# Walking through an antibody interface with TusB

## The starting design

The starting design is an antibody Fv modelled against TusB, a protein from Escherichia coli O157:H7.

Target sequence: MLHTLHRSPWLTDFAALLRLLSEGDELLLLQDGVTAAVDGNRYLESLRNAPIKVYALNEDLIARGLTGQISNDIIPIDYTDFVRLTVKHSGQMAW

Starting sequences: VH: QITLKESGPTLVKPTQTLTLTCTFSGFSLSIGGIEVSWIRQPPGKALEWLASILLDVPISNNPSLKSRLTVTKDTSKNQVVLTMTNMDPVDTATYYCARSDYGDDYDGYFDVWGQGTLVTVSS VL: DIQMTQSPSSLSTSVGDRVTITCRASQGIYDNLAWYQQKPGKAPKLLIYAASNLQSGVASRFSGSGSGTDFTFTISSLQPEDVATYFCQQALRSPWTFGQGTKLEIK

Predicted complex (target, then binder):
Amino acid sequence: MLHTLHRSPWLTDFAALLRLLSEGDELLLLQDGVTAAVDGNRYLESLRNAPIKVYALNEDLIARGLTGQISNDIIPIDYTDFVRLTVKHSGQMAW
Amino acid sequence: QITLKESGPTLVKPTQTLTLTCTFSGFSLSIGGIEVSWIRQPPGKALEWLASILLDVPISNNPSLKSRLTVTKDTSKNQVVLTMTNMDPVDTATYYCARSDYGDDYDGYFDVWGQGTLVTVSS
Amino acid sequence: DIQMTQSPSSLSTSVGDRVTITCRASQGIYDNLAWYQQKPGKAPKLLIYAASNLQSGVASRFSGSGSGTDFTFTISSLQPEDVATYFCQQALRSPWTFGQGTKLEIK
């Protein structure tokens, strides 16, 4: 399952997102959701303990001036890698 | 048995357009999450990923190559075609096609390669 | 782009010896690393994926380990047919990038 986070984590039921994550799932941060990638925030600690990779769309990071503040645990990707993620997973869930 | 084979000219002149065809068997591009890539290796140098196609989405390595590269597929012929414009002697290399299968944990790993074809760009 | 640096660039050793080759990524790539064997005039052959998983049909003397930025490829007992160039590739994100290779020869 590919999970996508489109809103800031404090505007989303982040606890529900974490409970639904399973091994083999991946999380992609988009739009305002890329704020969850900022180093030192409490949502990042929860993601770090999850058995999944976390990606952030680089274009959305640039648009928000966040590229220098991102945790080393988050994988910045471009639109072409986004296409690959959507093909890799048979299902998608938006948050 | 899964196979890929590159075909096309072995000699081109500077400024000409190169067209290479990858013919494959033992799988179909219309089934599963299969990506076919073009990868080249200049003599004595590292491999360089050029371009791919996945679900009819062409993907290029970098902006300077992107303007020179077109990748298309013909599912009925089991073919992927690379077109590269404005060839230069620095483009002399062995050209490979290779596949990745996103359904088998081969994300970004090239599990099957063609034999390769040497393309020389020379006056 | 993620740069891959291999060491050593060449290696000459005896049949039966243990061979170790290293690969370093310019940033963390988790376990997203592959090892390939390329014999002269031939296409590359995938040996190991996801840092440590042996590809089907590959001899058990080949192994890989590591995560993050530092990776190791090992041949437990070198055989004459193992004369080749070996190189790593990161598979975390595009562009896919390759090490320059390690040329392995027998004394």

Every structure here is predicted, and every outcome is inferred from those structures without any measurement. Antibody residues are marked HC (heavy chain) or LC (light chain), and unmarked residues belong to TusB. Numbering is sequential along each chain.

The Fv spans a helix and a neighbouring strand region of TusB. On the helix, Arg84 forms a salt bridge with HC Glu35 and is surrounded by HC Leu54, HC Ile59, HC Tyr102 and LC Trp96. Nearby, HC Asp107 pairs with Lys88, and LC Ser94 hydrogen-bonds to Asp81 and Arg84. On the strands, LC Tyr30 and LC Leu92 rest against Ile75, while LC Asn32 hydrogen-bonds to Lys53.

Each variant is built from and compared with the baseline, the best design so far.

## LC Ser94His

LC Ser94His is predicted to be neutral, so the starting design remains the baseline. Histidine preserves the hydrogen bonds to Asp81 and leans against that residue, but loses serine's bond to Arg84. Arg84 also switches its salt bridge from HC Glu35 to HC Asp107. These gains and losses may cancel.

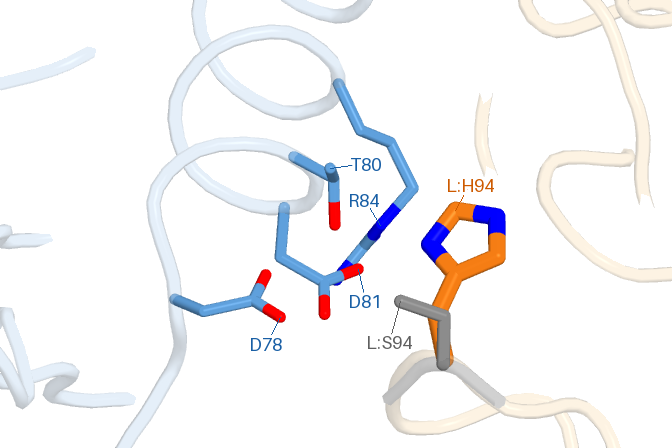
LC Ser94His near TusB Thr80, Asp81 and Arg84, with the old side chain gray, the new one orange and target residues blue. Here and below, any dashes link polar atoms that lie close in one sampled model; a bond that most other predictions lack is treated as absent in the text.

## HC Gly103Arg and LC Asn32Asp

The variant carrying HC Gly103Arg and LC Asn32Asp is predicted to bind better and becomes the baseline. Aspartate is about the size of asparagine but negatively charged, and it turns the hydrogen bond with Lys53 into a salt bridge. HC position 103 makes no consistent target contact before or after. The new charge pair is the likelier explanation, although neither mutation is tested alone.

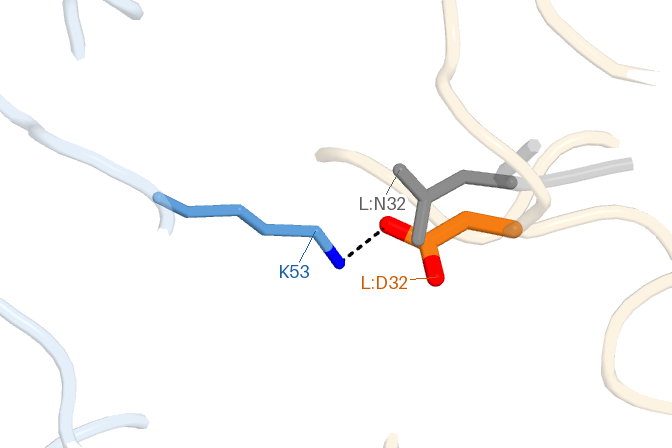
LC Asn32Asp beside TusB Lys53.

## HC Ile59Asn and LC Tyr30Gln

With HC Ile59Asn and LC Tyr30Gln, the Fv is expected to be a much weaker binder, and both are discarded. HC Asn59 lacks isoleucine's contact with Arg84. LC Gln30 still touches Lys53 but gives up Ile75 and the hydrogen bond to the Asp73 backbone. Polar amides probably replace these largely nonpolar surfaces poorly, and here both patches are disturbed at once.

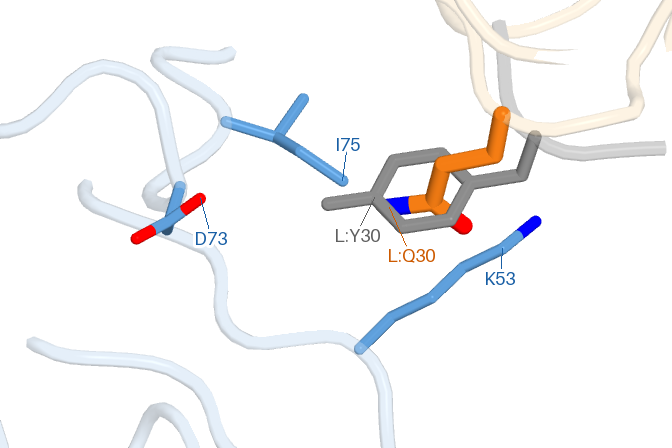
LC Tyr30Gln with TusB Lys53, Asp73 and Ile75.

## HC Leu55Ile and LC Tyr30Val

Combining HC Leu55Ile with LC Tyr30Val is predicted to be deleterious, so the baseline stands. HC position 55 touches Val87 either way, whereas LC Val30 loses the same Ile75 and Asp73 contacts that glutamine does. Hydrophobicity alone therefore seems insufficient at LC position 30, where tyrosine offers both reach and a hydrogen-bonding tip.

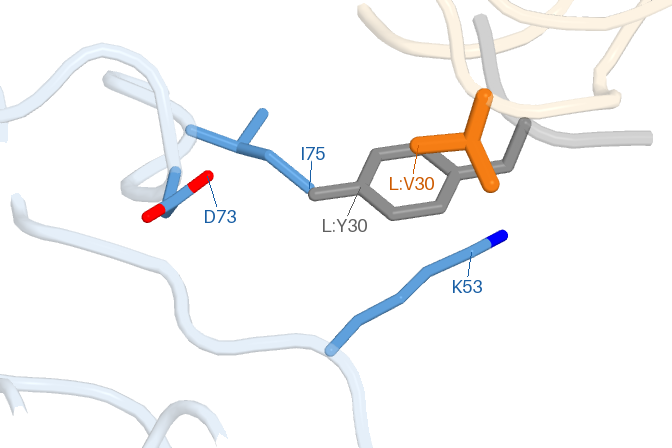
LC Tyr30Val with TusB Lys53, Asp73 and Ile75.

## HC Glu35Gln, HC Ile59Tyr and HC Tyr102Gln

The variant with HC Glu35Gln, HC Ile59Tyr and HC Tyr102Gln is far inferior by the score and is dropped. All three positions withdraw from Arg84. Uncharged HC Gln35 only grazes it, HC Tyr59 lies against Thr80 instead, and HC Gln102 keeps Val87 while losing Arg84 and Lys88. Arginine benefits from both a countercharge and nonpolar cover along its side chain, and a new salt bridge from HC Asp107 apparently cannot make up for so much.

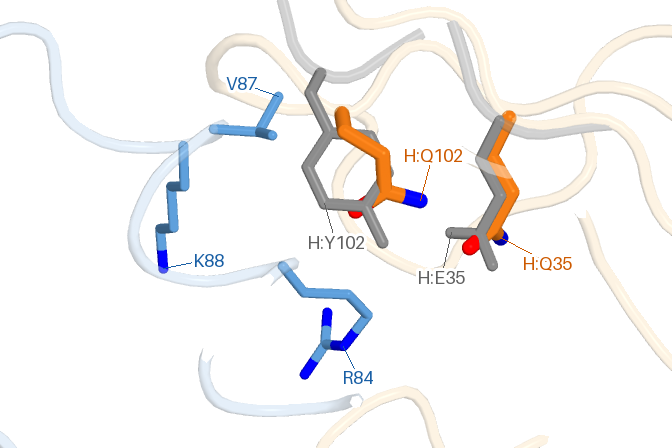
HC Tyr102Gln and HC Glu35Gln near TusB Arg84, Val87 and Lys88.

## HC Tyr102Glu, LC Arg93Met and LC Trp96Glu

With HC Tyr102Glu, LC Arg93Met and LC Trp96Glu, the design is predicted to bind worse, and none is kept. LC Glu96 gains a salt bridge to Arg84, but two aromatic rings leave that arginine's surroundings, and HC Glu102 no longer reaches Val87 or Lys88. LC Met93 exchanges a hydrogen bond to the Pro76 backbone for nonpolar contact with Ile75 and Pro76. Burying extra acids near HC Glu35 may cost more than the added bridge returns.

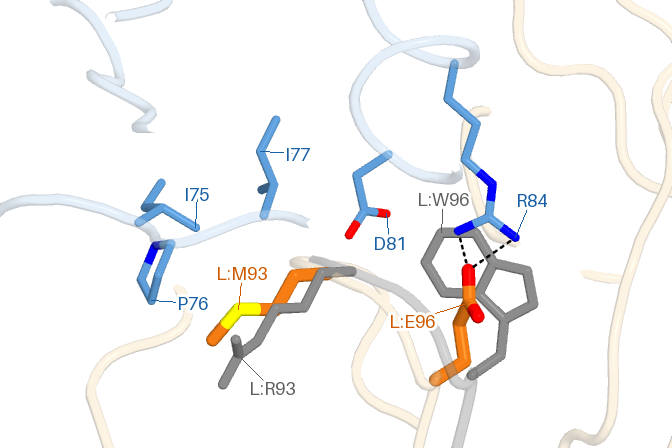
LC Arg93Met and LC Trp96Glu with TusB Ile75, Pro76, Ile77, Asp81 and Arg84.

## HC Pro58Val

HC Pro58Val is predicted to be beneficial and joins the baseline. Proline has no lasting target contact, whereas valine settles against Val83. HC Leu54 and HC Leu55 now meet Val83 too, although HC Leu54 leaves Val87 and LC Ser94 loses its bond to Arg84. As a lone mutation, this one earns the credit. It may act through hydrophobic contact, by freeing the loop from proline's constraint, or both.

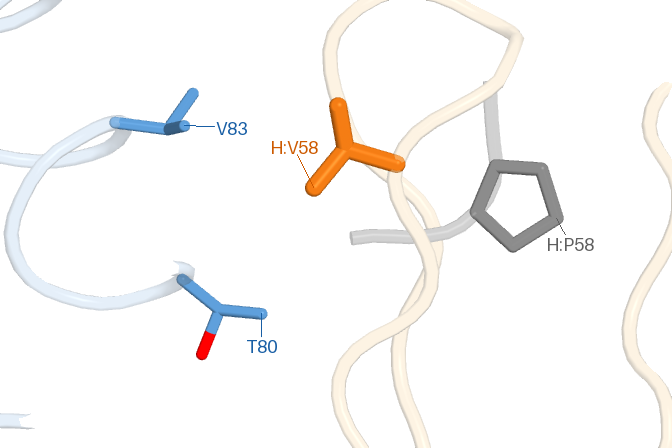
HC Pro58Val beside TusB Thr80 and Val83.

## HC Asp107Gly and LC Trp96Phe

Together, HC Asp107Gly and LC Trp96Phe are predicted to be neutral, leaving the baseline unchanged. Glycine removes the salt bridge to Lys88, which also loses contact with HC Tyr102. Phenylalanine maintains an aromatic ring against Arg84, and HC Ser52 gains a hydrogen bond to it. The Lys88 bridge may contribute little, or its loss may be offset.

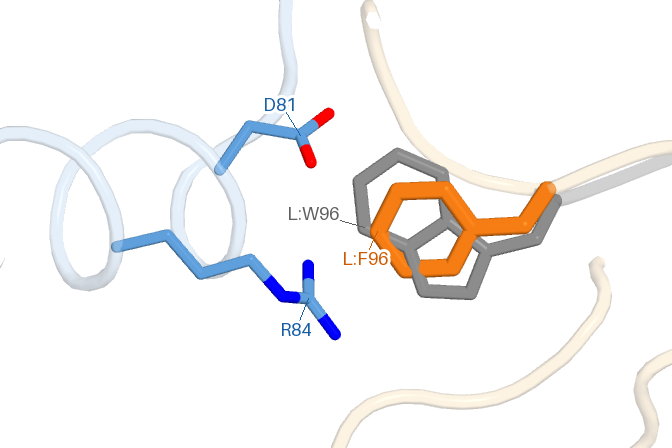
LC Trp96Phe near TusB Asp81 and Arg84.

## HC Ser60Thr and LC Leu92Ile

HC Ser60Thr and LC Leu92Ile yield what is expected to be a stronger binder, the new baseline. Threonine retains serine's hydrogen bonds to Thr80 and Arg84. Isoleucine stays against Ile75 and exchanges Lys53 for Tyr55. Nearby, LC Asp31 gains a salt bridge to Lys53, and LC Tyr30 bonds to the Val54 backbone. A closer fit along the strands plausibly outweighs some lost contact with Val83, but the mutations' effects cannot be separated.

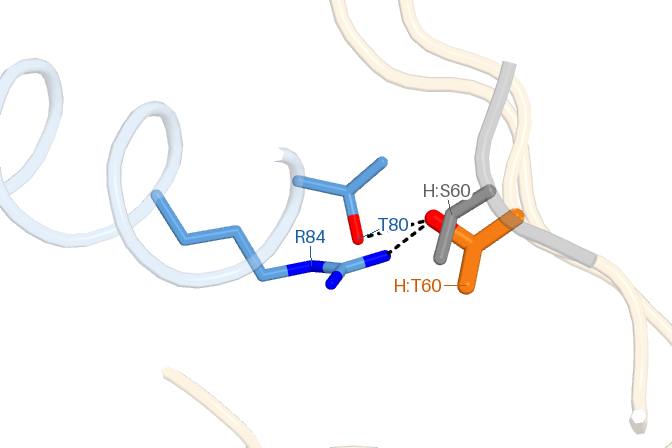
HC Ser60Thr with TusB Thr80 and Arg84.

## LC Gln27Met and LC Ser94Arg

The variant with LC Gln27Met and LC Ser94Arg is about equal by the score and is not retained. Methionine reaches Ile75, where glutamine only brushes Pro76. LC Arg94 forms a salt bridge with Asp81 but brings its positive charge close to Arg84, which again switches from HC Glu35 to HC Asp107. Attraction and repulsion may balance because these opposite target charges sit so close together.

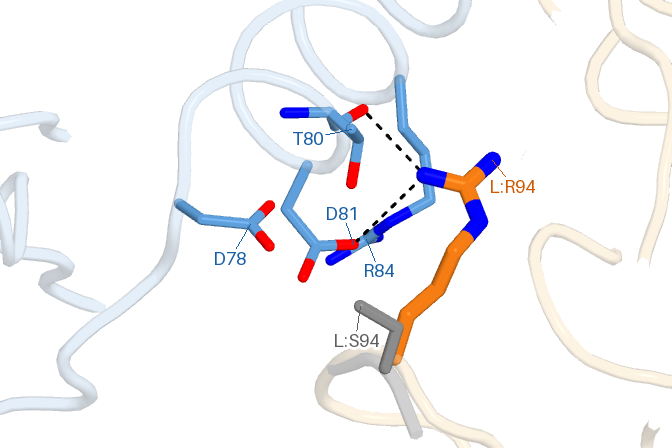
LC Ser94Arg among TusB Asp78, Thr80, Asp81 and Arg84.

## HC Glu35Tyr and HC Thr60Ile

Pairing HC Glu35Tyr with HC Thr60Ile is predicted to be deleterious, and the baseline holds. Neither new side chain keeps a stable target contact. Tyrosine forfeits the salt bridge to Arg84, and isoleucine, branched like threonine but without its hydroxyl, loses the hydrogen bonds to Thr80 and Arg84. Removing these polar partners is the likely cost.

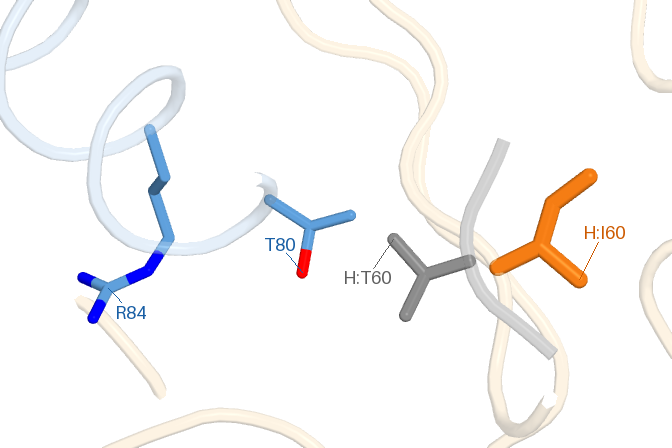
HC Thr60Ile with TusB Thr80 and Arg84.

## HC Asp56Asn, HC Asp107Gly and LC Trp96Phe

With HC Asp56Asn, HC Asp107Gly and LC Trp96Phe, the design is slightly superior by the score and becomes the baseline. Again the Lys88 bridge disappears and phenylalanine stays against Arg84. HC Ile59 gains contact with Thr80 and Arg84, while HC Thr60 loses its bond to Thr80. HC position 56 does not consistently touch TusB in either form, and the contacts offer no clear explanation. Because the baseline has changed since the other two mutations last appeared, HC Asp56Asn cannot take sole credit.

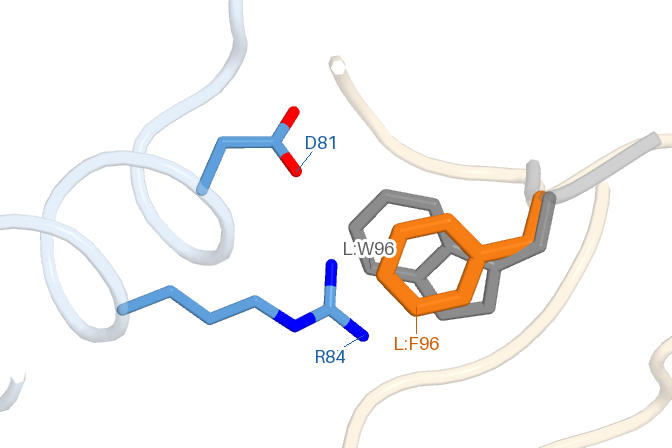
LC Trp96Phe beside TusB Asp81 and Arg84.

## HC Ile59Glu, LC Gln27Tyr and LC Arg93Leu

The variant combining HC Ile59Glu, LC Gln27Tyr and LC Arg93Leu is predicted to bind worse and is set aside. LC Tyr27 bonds to the backbones of Ser71 and Ile74 and lies against Asn72, Ile75 and Pro76. However, HC Glu59 loses Thr80 and Arg84, and LC Leu93 touches Ile75 in place of Pro76 and Ile77, sacrificing the bond to the Pro76 backbone. These losses seem to outweigh whatever the tyrosine adds.

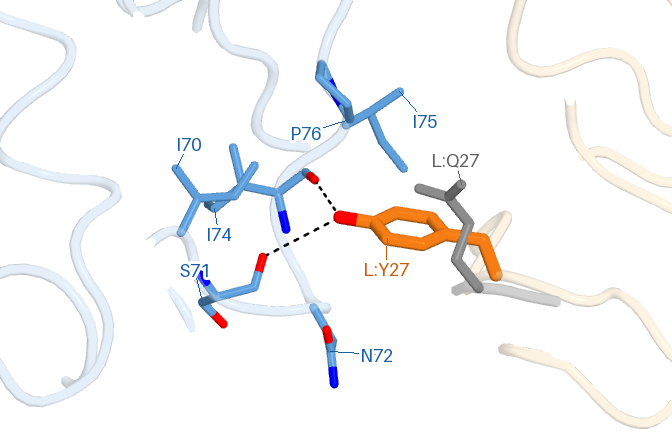
LC Gln27Tyr near TusB Ser71, Asn72, Ile74, Ile75 and Pro76.

## HC Gly32Ile

HC Gly32Ile is predicted to be neutral and is not carried forward. Neither residue engages TusB consistently, which may explain the tolerance for a larger side chain. Contacts gained elsewhere, including a salt bridge from HC Asp105 to Lys88, bring no evident benefit.

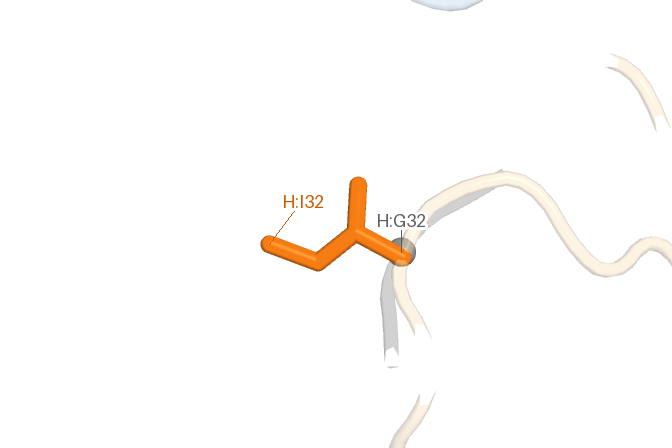
HC Gly32Ile, with no TusB residue close enough to be drawn.

## The final design

The best design overall has these sequences: VH: QITLKESGPTLVKPTQTLTLTCTFSGFSLSIGGIEVSWIRQPPGKALEWLASILLNVVITNNPSLKSRLTVTKDTSKNQVVLTMTNMDPVDTATYYCARSDYRDDYGGYFDVWGQGTLVTVSS VL: DIQMTQSPSSLSTSVGDRVTITCRASQGIYDDLAWYQQKPGKAPKLLIYAASNLQSGVASRFSGSGSGTDFTFTISSLQPEDVATYFCQQAIRSPFTFGQGTKLEIK

It carries HC Asp56Asn, HC Pro58Val, HC Ser60Thr, HC Gly103Arg and HC Asp107Gly, together with LC Asn32Asp, LC Leu92Ile and LC Trp96Phe. It is far superior to the start by the score, and its interface is predicted with confidence.

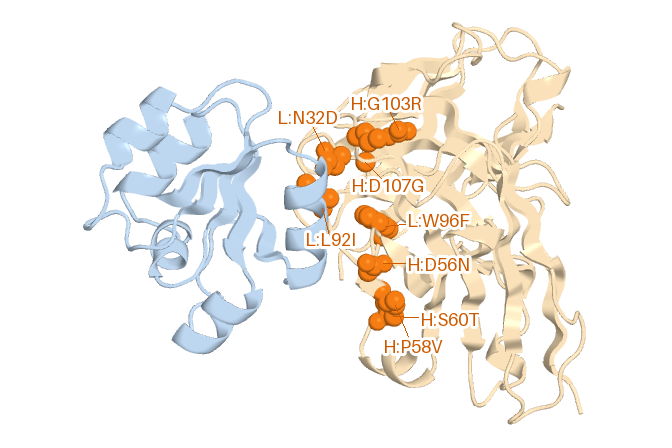
The final complex, with TusB pale blue, the Fv pale orange and side chains that differ from the start as orange spheres.

## What TusB wants from a binder

On the helix, the predictions favor mixed surroundings for Arg84: an acid at HC 35, a small hydroxyl-bearing residue at HC 60, aliphatic residues at HC 54 and HC 59, and aromatic rings at HC 102 and LC 96. They also favor valine over proline at HC 58, the only gain traced to a single mutation.

On the strands, they favor acids at LC 31 and LC 32 facing Lys53, tyrosine at LC 30 reaching Ile75 and the nearby backbone, isoleucine at LC 92 against Tyr55 and Ile75, and arginine at LC 93 bonding to the Pro76 backbone. A salt bridge to Lys88 appears dispensable, and larger residues at LC 94 show no advantage over serine.

Though the evidence comes from combined mutations, the predictions argue against shortening LC Tyr30, putting polar groups at HC 59, removing Arg84's polar partners or replacing its aromatic neighbours with acids.